Biochemist: The target is a STAS/SEC14 domain-containing protein from Myxococcota.

Target sequence: MPRSGVVEIDRPMPGVVTTRMTGHARAEHVEPIKRAVNQEIAAGRRPHVFHDWSDMTGYDSEARVAMADWYAKVRDHVASVNVLAKNRLVAMGVQVVALAVRADIHIFGDRAAFDAAYRRARSAAERQR

Starting binder: MTRLERIKKIYIELLELKSDINNFDDDDDDDDDEEDRKDYQAQFNDVVKVFLKLVKEIKKELQ

Predicted structure:
Amino acid sequence: MPRSGVVEIDRPMPGVVTTRMTGHARAEHVEPIKRAVNQEIAAGRRPHVFHDWSDMTGYDSEARVAMADWYAKVRDHVASVNVLAKNRLVAMGVQVVALAVRADIHIFGDRAAFDAAYRRARSAAERQR
Amino acid sequence: MTRLERIKKIYIELLELKSDINNFDDDDDDDDDEEDRKDYQAQFNDVVKVFLKLVKEIKKELQ
């Protein structure tokens, strides 16, 4: 059994949620992500979500299913979903979720592009305040 | 990106990943063992099954 990973969540400003995931993702790692995004939605916002998963090495099928089930419920309440992934299997899992839930998830292999998108989203969130 | 465009992208990436798995490159971690290879293969096989199921479902929706 692969070693369990670590998830870090931040809400750096209203309308923006960031996550960082390292190692192997399990279903329990999805819960803090759901909570942070749901809190933004409950506050009346449509958050921009940025997943820095560049150090994620794999995931359980249950984690992918949990993400897909949740995103299917909230996709209309999120302004954007953006993922930085270096591991090809991780990127594939994200693509499959996007297909399954008909969600426009932006997948980046390049950190500079991911960071540029992040800065644009922060500017957009500031204008919504 | 349309659903069809995403299906095509996934398919191409699966073929490339299958090729990489069959020619596994050991230079990124010299300490890799057989269990890590089997785990990666199992995760790949799982995502292929889910993808094929989704494609079948989408084809029914388009008919």
């Amino acid at each position: 059994m692969p070693r369990s990973g670590v998830v870090e969540i931040d809400r750096p400003m209203p309308g923006v949620v960031t996550t960082r995931m390292t190692g192997h993702a399990r279903a329990e790692h999805v819960e803090p992500i759901k909570r942070a995004v749901n809190q933004e939605i409950a506050a009346g916002r449509r958050p921009h979500v940025f997943h820095d998963w560049s150090d994620m090495t794999g995931y359980d099928s249950e984690a992918r299913v949990a993400m897909a089930d949740w995103y299917a419920k909230v996709r209309d309440h999120v302004a954007s979903v953006n993922v930085l992934a270096k591991n090809r299997l991780v990127a594939m899992g994200v693509q499959v979720v996007a297909l399954a839930v008909r969600a426009d998830i932006h997948i980046f292999g390049d950190r500079a592009a991911f960071d540029a998108a992040y800065r644009r989203a922060r500017s957009a969130a500031e204008r919504q305040r | 990106m349309t659903r069809l465009e995403r299906i095509k992208k996934i398919y191409i990436e699966l073929l490339e990943l299958k090729s990489d798995i069959n020619n596994f490159d050991d230079d990124d971690d010299d300490d890799d063992d057989e269990e890590d290879r089997k785990d990666y293969q199992a995760q790949f096989n799982d995502v292929v099954k889910v993808f094929l199921k989704l494609v079948k479902e989408i084809k029914k929706e388009l008919q």

Structural biologist: All structures here are computed, so every effect on binding is a prediction rather than a measurement.

Biochemist: The first trial is V47→I/V50→A, in the binder's second helix. V47 rests on the target's M92 and V96, and V50 on its R64 and V96. Could this boost affinity?

Structural biologist: Yes, the prediction improves, and this becomes the template, the design that further replacements build on. I47 packs against the target's Y59 and M92, while A50 only grazes R64 and V96. Shifting bulk from 50 to 47 may seat the helix better, though neither replacement is tested alone.

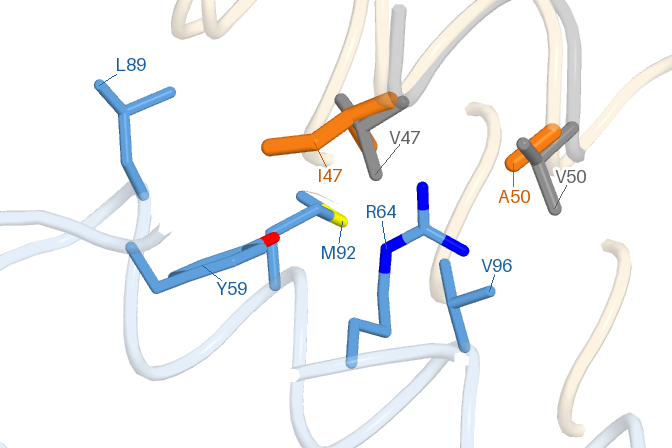
V47→I/V50→A near target Y59, M92 and V96, with old side chains gray, new ones orange and target residues blue. The close-ups each come from a single predicted structure, whose polar contacts are dashed; the description keeps to bonds found in a majority of the models.

Biochemist: Q41, on the same helix, has no lasting contact with the target. Does Q41→T weaken binding?

Structural biologist: No, predicted binding looks unaffected. Threonine makes no steady contact either, which probably explains it. The template keeps Q41.

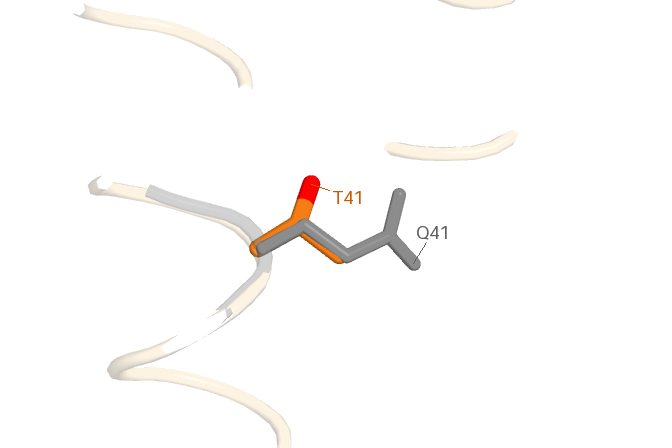
Q41→T, with no target residue near enough to draw.

Biochemist: Next is E13→Q/D39→Y/Q43→I/L54→V. In the first helix, E13 touches target M92 and hydrogen-bonds to Q95. In the second, D39 brushes target P2, Q43 bonds to the Y59 backbone and touches L89, and L54 meets L99 and A100. Is the association weaker or stronger?

Structural biologist: Stronger in the model, and all four enter the template. Y39 packs on the target's P2 and H24 and hydrogen-bonds to H24. I43 gives up the backbone bond but lies against G58, Y59 and L89. Q13 and V54 keep the old partners. Better coverage of the target's loops is a plausible cause, but the credit is shared.

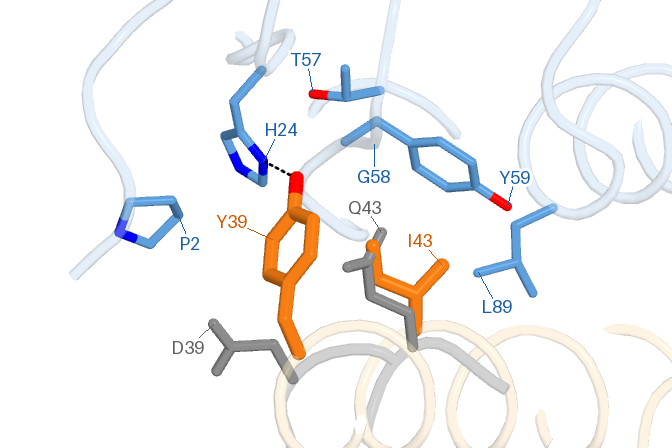
Q43→I and D39→Y beside target P2, H24, G58, Y59 and L89.

Biochemist: Binder L17 leans on the target's R88 and L89. Could L17→M tighten binding?

Structural biologist: No, predicted binding stays level. Flexible methionine also reaches target M92, but either nonpolar side chain seems adequate here. L17 stays.

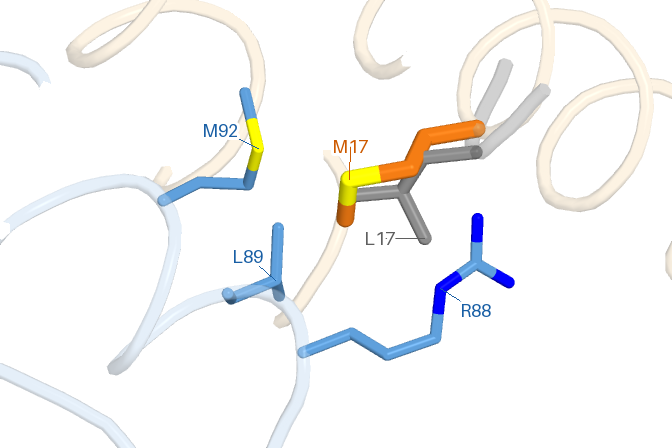
L17→M with target R88, L89 and M92.

Biochemist: Binder K9 hardly reaches target Q95, and F44 sits on target L89. Does K9→E/F44→L weaken binding?

Structural biologist: No, the prediction is about the same. E9 has no steady partner and L44 still meets L89, although binder L17 loses that contact. Neither the positive charge nor the ring appears essential. The template is unchanged.

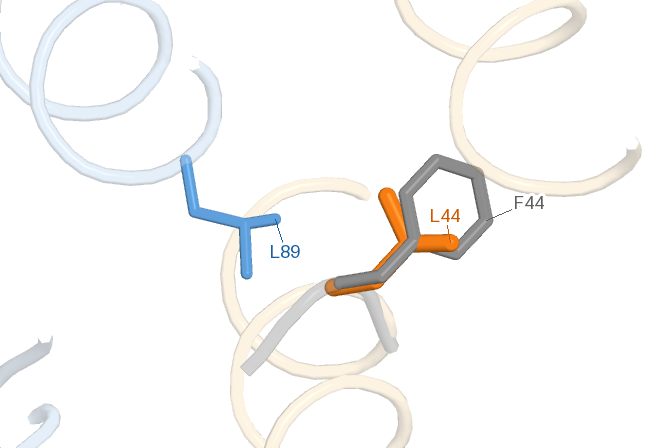
F44→L next to target L89.

Biochemist: Binder D20 forms a salt bridge with target R88. Does D20→I weaken or strengthen the association?

Structural biologist: Neither, as modelled. Isoleucine scarcely touches R88, but the binder's E16, a helical turn away, takes up the salt bridge and may compensate. D20 remains.

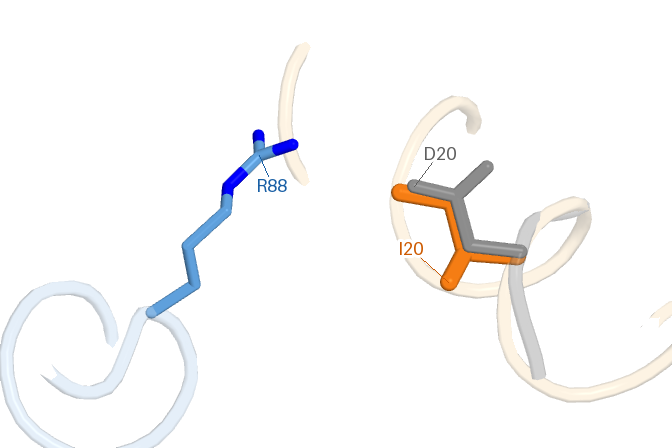
D20→I beside target R88.

Biochemist: Now R6→H/K9→Q/I10→L/D46→E. R6 touches target L99 and pairs with D104, K9 skims Q95, and I10 packs on M92, Q95 and L99. D46 meets the target's S61 and pairs with its R64. Could these boost binding?

Structural biologist: No, predicted binding drops, so the template stands. H6 loses the D104 salt bridge, Q9 has no stable contact, and L10 trades L99 for V96. E46 keeps its partners and adds a hydrogen bond to target Y59. The losses at 6 and 10 are suspects, but I can't separate them.

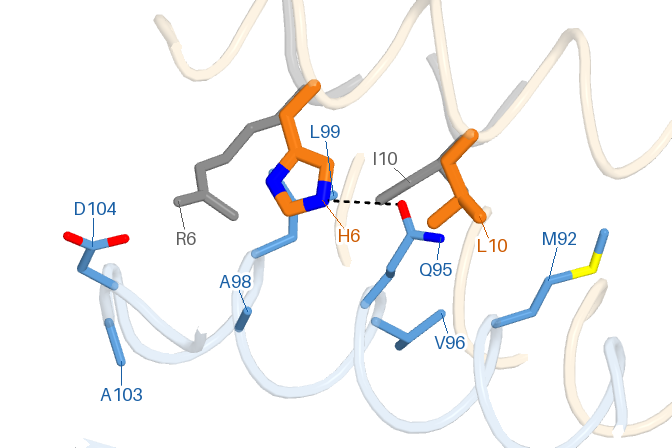
I10→L and R6→H near target M92, Q95, V96, L99 and D104.

Biochemist: Take L17→D/Y39→R/I43→M/V54→I. L17 packs on target R88 and L89, Y39 on P2 and H24, I43 on G58, Y59 and L89, and V54 on L99 and A100. Does this weaken binding?

Structural biologist: Yes, the predicted loss is large, and the set is dropped. D17 pairs with target R88 and touches M92, but leaves L89. R39 loses H24, hydrogen bond included, while M43 and I54 keep the same partners. Binder I10 also slips off M92. Putting charges where uncharged side chains packed may cost more than a salt bridge returns.

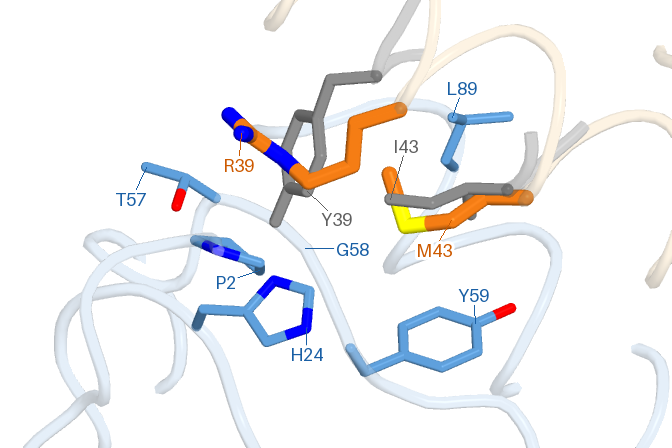
I43→M and Y39→R near target P2, H24, Y59 and L89.

Biochemist: V54→L restores the starting residue where valine touches target L99 and A100. Weaker or stronger?

Structural biologist: Neither, by prediction. Leucine meets the same residues, suggesting that the earlier gain owed little to valine here. The template keeps V54.

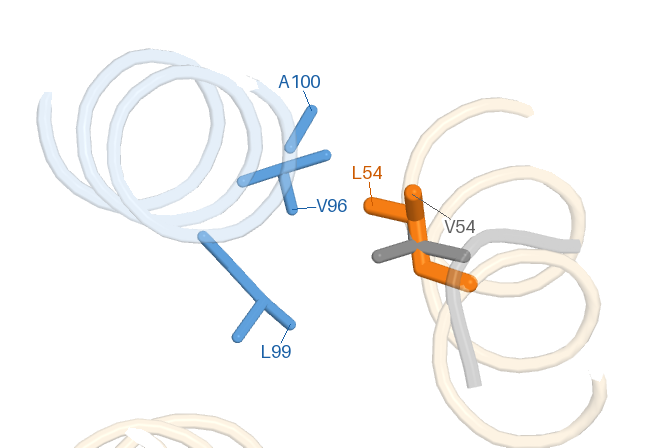
V54→L with target V96, L99 and A100.

Biochemist: Binder A50 lightly touches target R64 and V96, and F51 rests on L99. Could A50→M/F51→I raise affinity?

Structural biologist: No, the computed affinity falls, and neither is kept. M50 reaches the target's R64, G93, V96 and V97, and I51 meets V96 instead of L99. Meanwhile, binder I10 and Q13 lose M92. Extra bulk at 50 may disturb how the helices sit, though losing the ring at 51 could also matter.

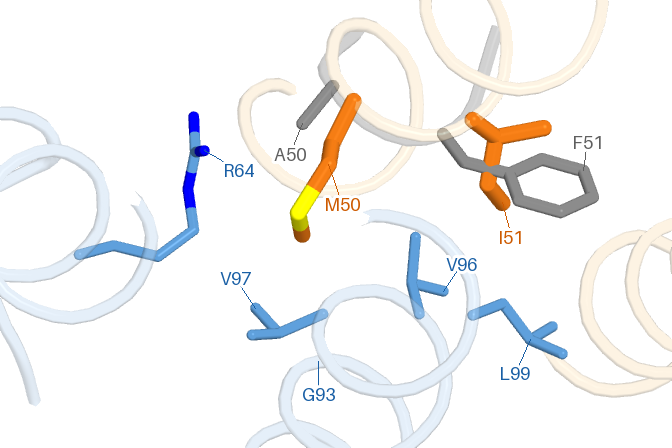
A50→M/F51→I among target R64, G93, V96, V97 and L99.

Biochemist: Binder Y40 lies against target L89. Does Y40→G weaken binding?

Structural biologist: No, it looks unaffected in the model, even though glycine gives up most of that contact and generally suits helices poorly. Neighboring Y39 gains contact with target T57 and a hydrogen bond to the G58 backbone, perhaps offsetting the loss. Y40 stays.

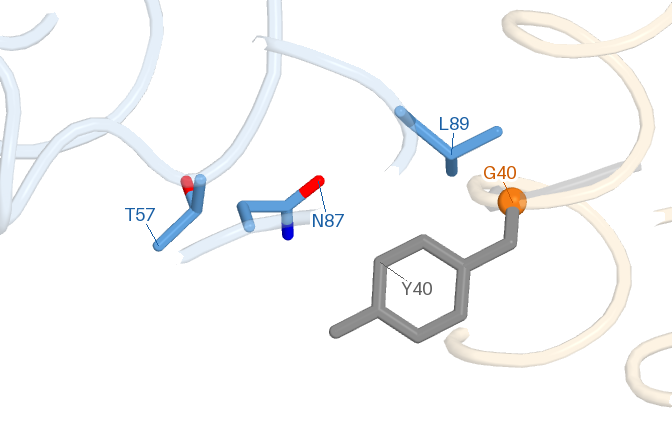
Y40→G near target T57, N87 and L89.

Biochemist: Binder Y39 packs on target P2 and H24, with a hydrogen bond to H24. Does Y39→W weaken or strengthen the association?

Structural biologist: It is predicted to weaken it, so tyrosine stays. Tryptophan retains only P2, and binder I43 loses target G58. With just one replacement, the inference is cleaner: tyrosine's shape and hydroxyl seem to suit H24 in a way the larger ring does not.

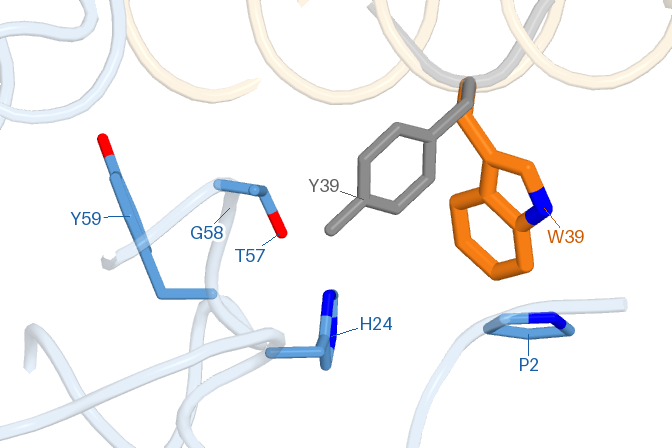
Y39→W beside target P2, H24 and G58.

Biochemist: Binder I10 contacts target M92, Q95 and L99. Could I10→F boost binding?

Structural biologist: Yes, it boosts predicted binding and joins the template. Phenylalanine keeps those partners and adds V96, probably covering this largely nonpolar helix face more fully. Binder R3 also gains a hydrogen bond to the target's L99 backbone, and D46 one to Y59, although a few contacts go, including binder Q13's bond to Q95.

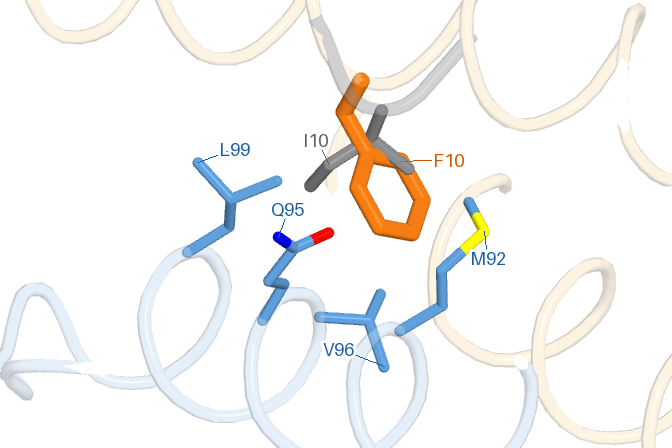
I10→F against target M92, Q95, V96 and L99.

Biochemist: With F10 in place, D20 still pairs with target R88. Does D20→I weaken binding on this template?

Structural biologist: No, the prediction again holds steady. I20 makes only glancing contact, and binder E16 steps in to pair with R88 as before. D20 is retained.

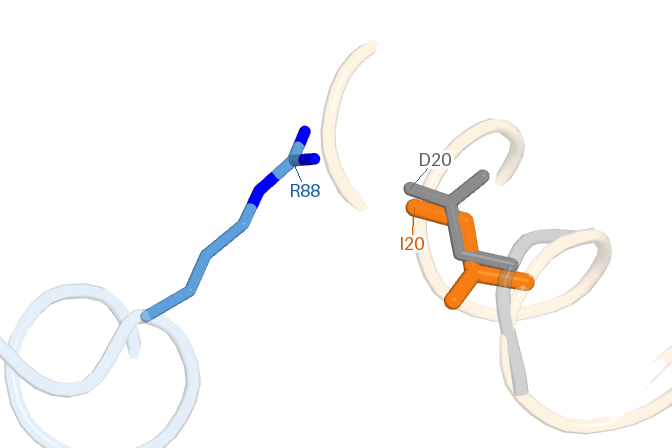
D20→I alongside target R88.

Biochemist: Then E16→Y/D20→E/E35→R/E61→K. E16 grazes target R88, D20 pairs with it, E35 has no steady partner, and E61 pairs with target R102. Weaker or stronger?

Structural biologist: Neither, according to the model. Y16 only brushes R88, E20 preserves the salt bridge, and R35 finds no partner. K61 puts a positive charge near R102 without an evident net penalty, so that pairing may contribute little. None is carried forward.

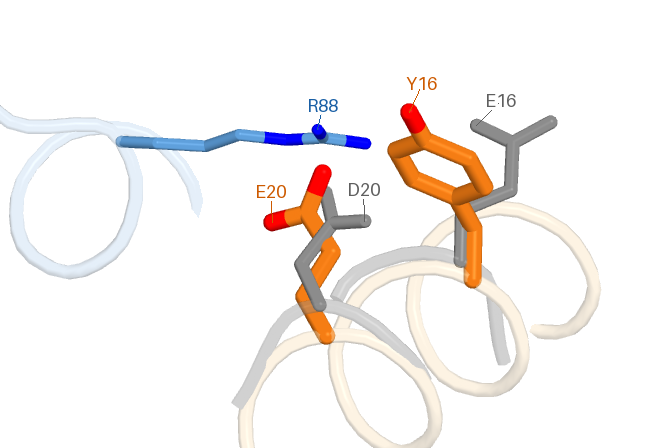
D20→E and E16→Y near target R88.

Biochemist: Could D20→E alone improve affinity by lengthening the acid that pairs with target R88?

Structural biologist: No, the expected affinity is level. E20 keeps the salt bridge and binder E16 forms one too, so additional pairing there seems to offer little. The template keeps D20.

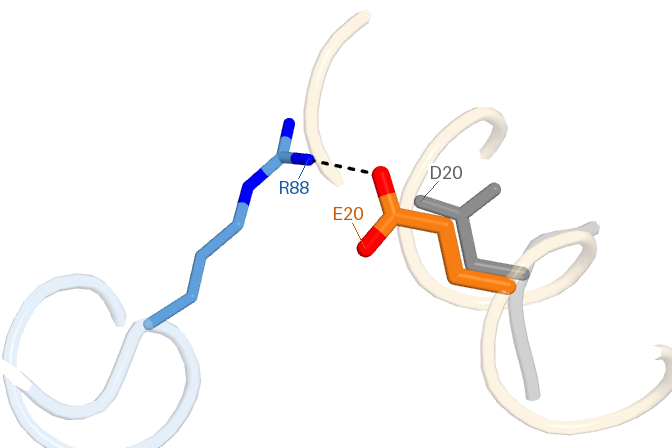
D20→E with target R88.

Biochemist: Binder R6 now just skims target L99, while Y39 packs on P2, H24 and G58 and hydrogen-bonds to H24. Does R6→F/Y39→I weaken binding?

Structural biologist: Yes, in the prediction it does, and both are discarded. F6 settles on the target's Q95 and L99, but binder F10 loses L99, and I39 keeps only P2. Losing H24 echoes the tryptophan result, though F6 may share the blame.

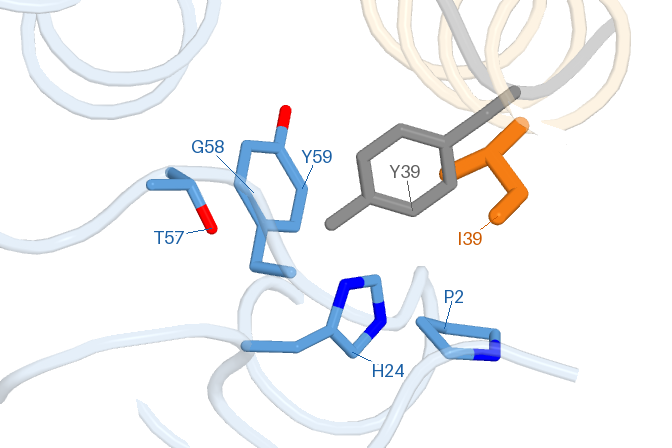
Y39→I near target P2, H24 and G58.

Biochemist: In this template, A50 packs on target R64 and V96, and E57 forms a salt bridge with R102. Does A50→Y/E57→F weaken or strengthen the association?

Structural biologist: The modelled association weakens, so the template stands. Y50 adds the target's V97 and A100, but binder D46 loses its hydrogen bonds to Y59 and S61 and its packing on R64. F57 has no lasting contact. Crowding at 50 would fit the methionine result, although the missing salt bridge could contribute.

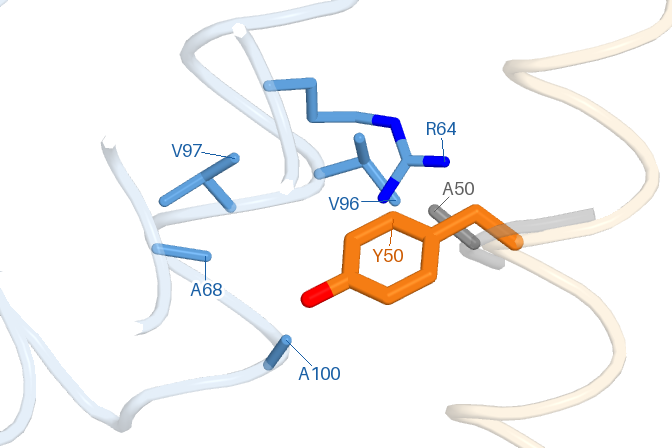
A50→Y among target R64, V96, V97 and A100.

Biochemist: Consider R3→Y/F10→D/I43→T/E61→F. R3 bonds to the target's L99 backbone and lies against R102, with which E61 pairs. F10 covers target M92, Q95, V96 and L99, and I43 meets G58, Y59 and L89. Could these boost binding?

Structural biologist: No, predicted binding falls sharply, and none is kept. Y3 preserves the backbone bond, but D10 touches only M92, T43 loses G58, and F61 loses R102. A small acid replacing the ring on a nonpolar patch is my main suspect, though this trial doesn't isolate it.

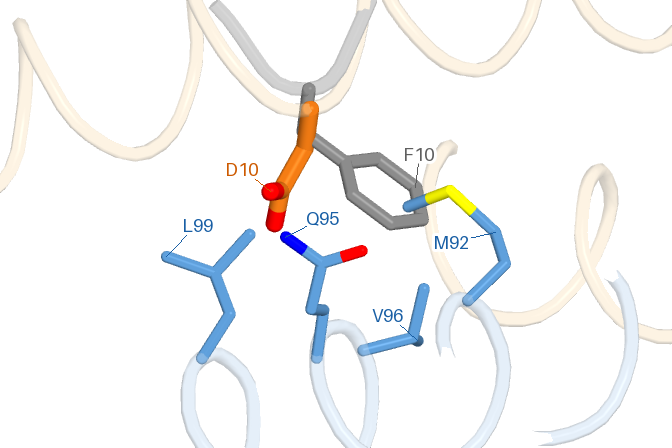
F10→D facing target M92, Q95, V96 and L99.

Biochemist: Which design comes out best overall?

Structural biologist: The template carrying I10→F/E13→Q/D39→Y/Q43→I/V47→I/V50→A/L54→V. It is predicted to bind far better than the start, with a confidently modelled interface.

Final binder: MTRLERIKKFYIQLLELKSDINNFDDDDDDDDDEEDRKYYQAIFNDIVKAFLKVVKEIKKELQ

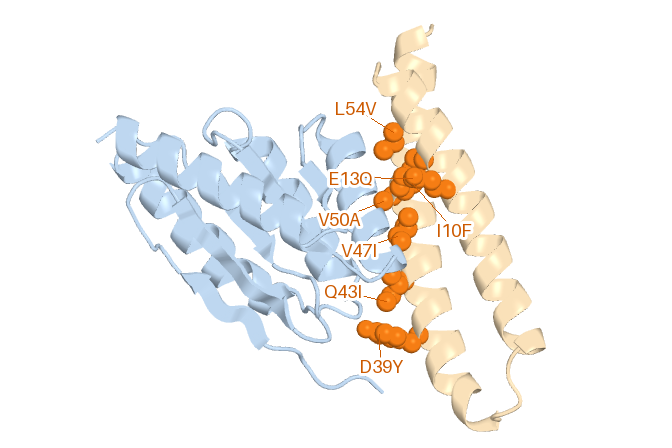
The final complex, with the target pale blue, the binder pale orange and side chains that differ from the start as orange spheres.

Biochemist: What does this target want from a binder?

Structural biologist: The predictions favor nonpolar coverage of the target's L89, M92, V96 and L99. On the binder, that means phenylalanine at 10, leucine or methionine at 17, and valine or leucine at 54. Isoleucines at 43 and 47 and a small residue at 50 are also favored, though only tested alongside other replacements. Tyrosine is preferred at 39, packing on target P2 and hydrogen-bonding to H24. Binder D46 adds polar contacts with target Y59, S61 and R64, while the salt bridges from binder positions 20 and 61 look more negotiable.

The predictions argue against replacing Y39 and, less directly, against bulk at 50 or acids at 10 and 17.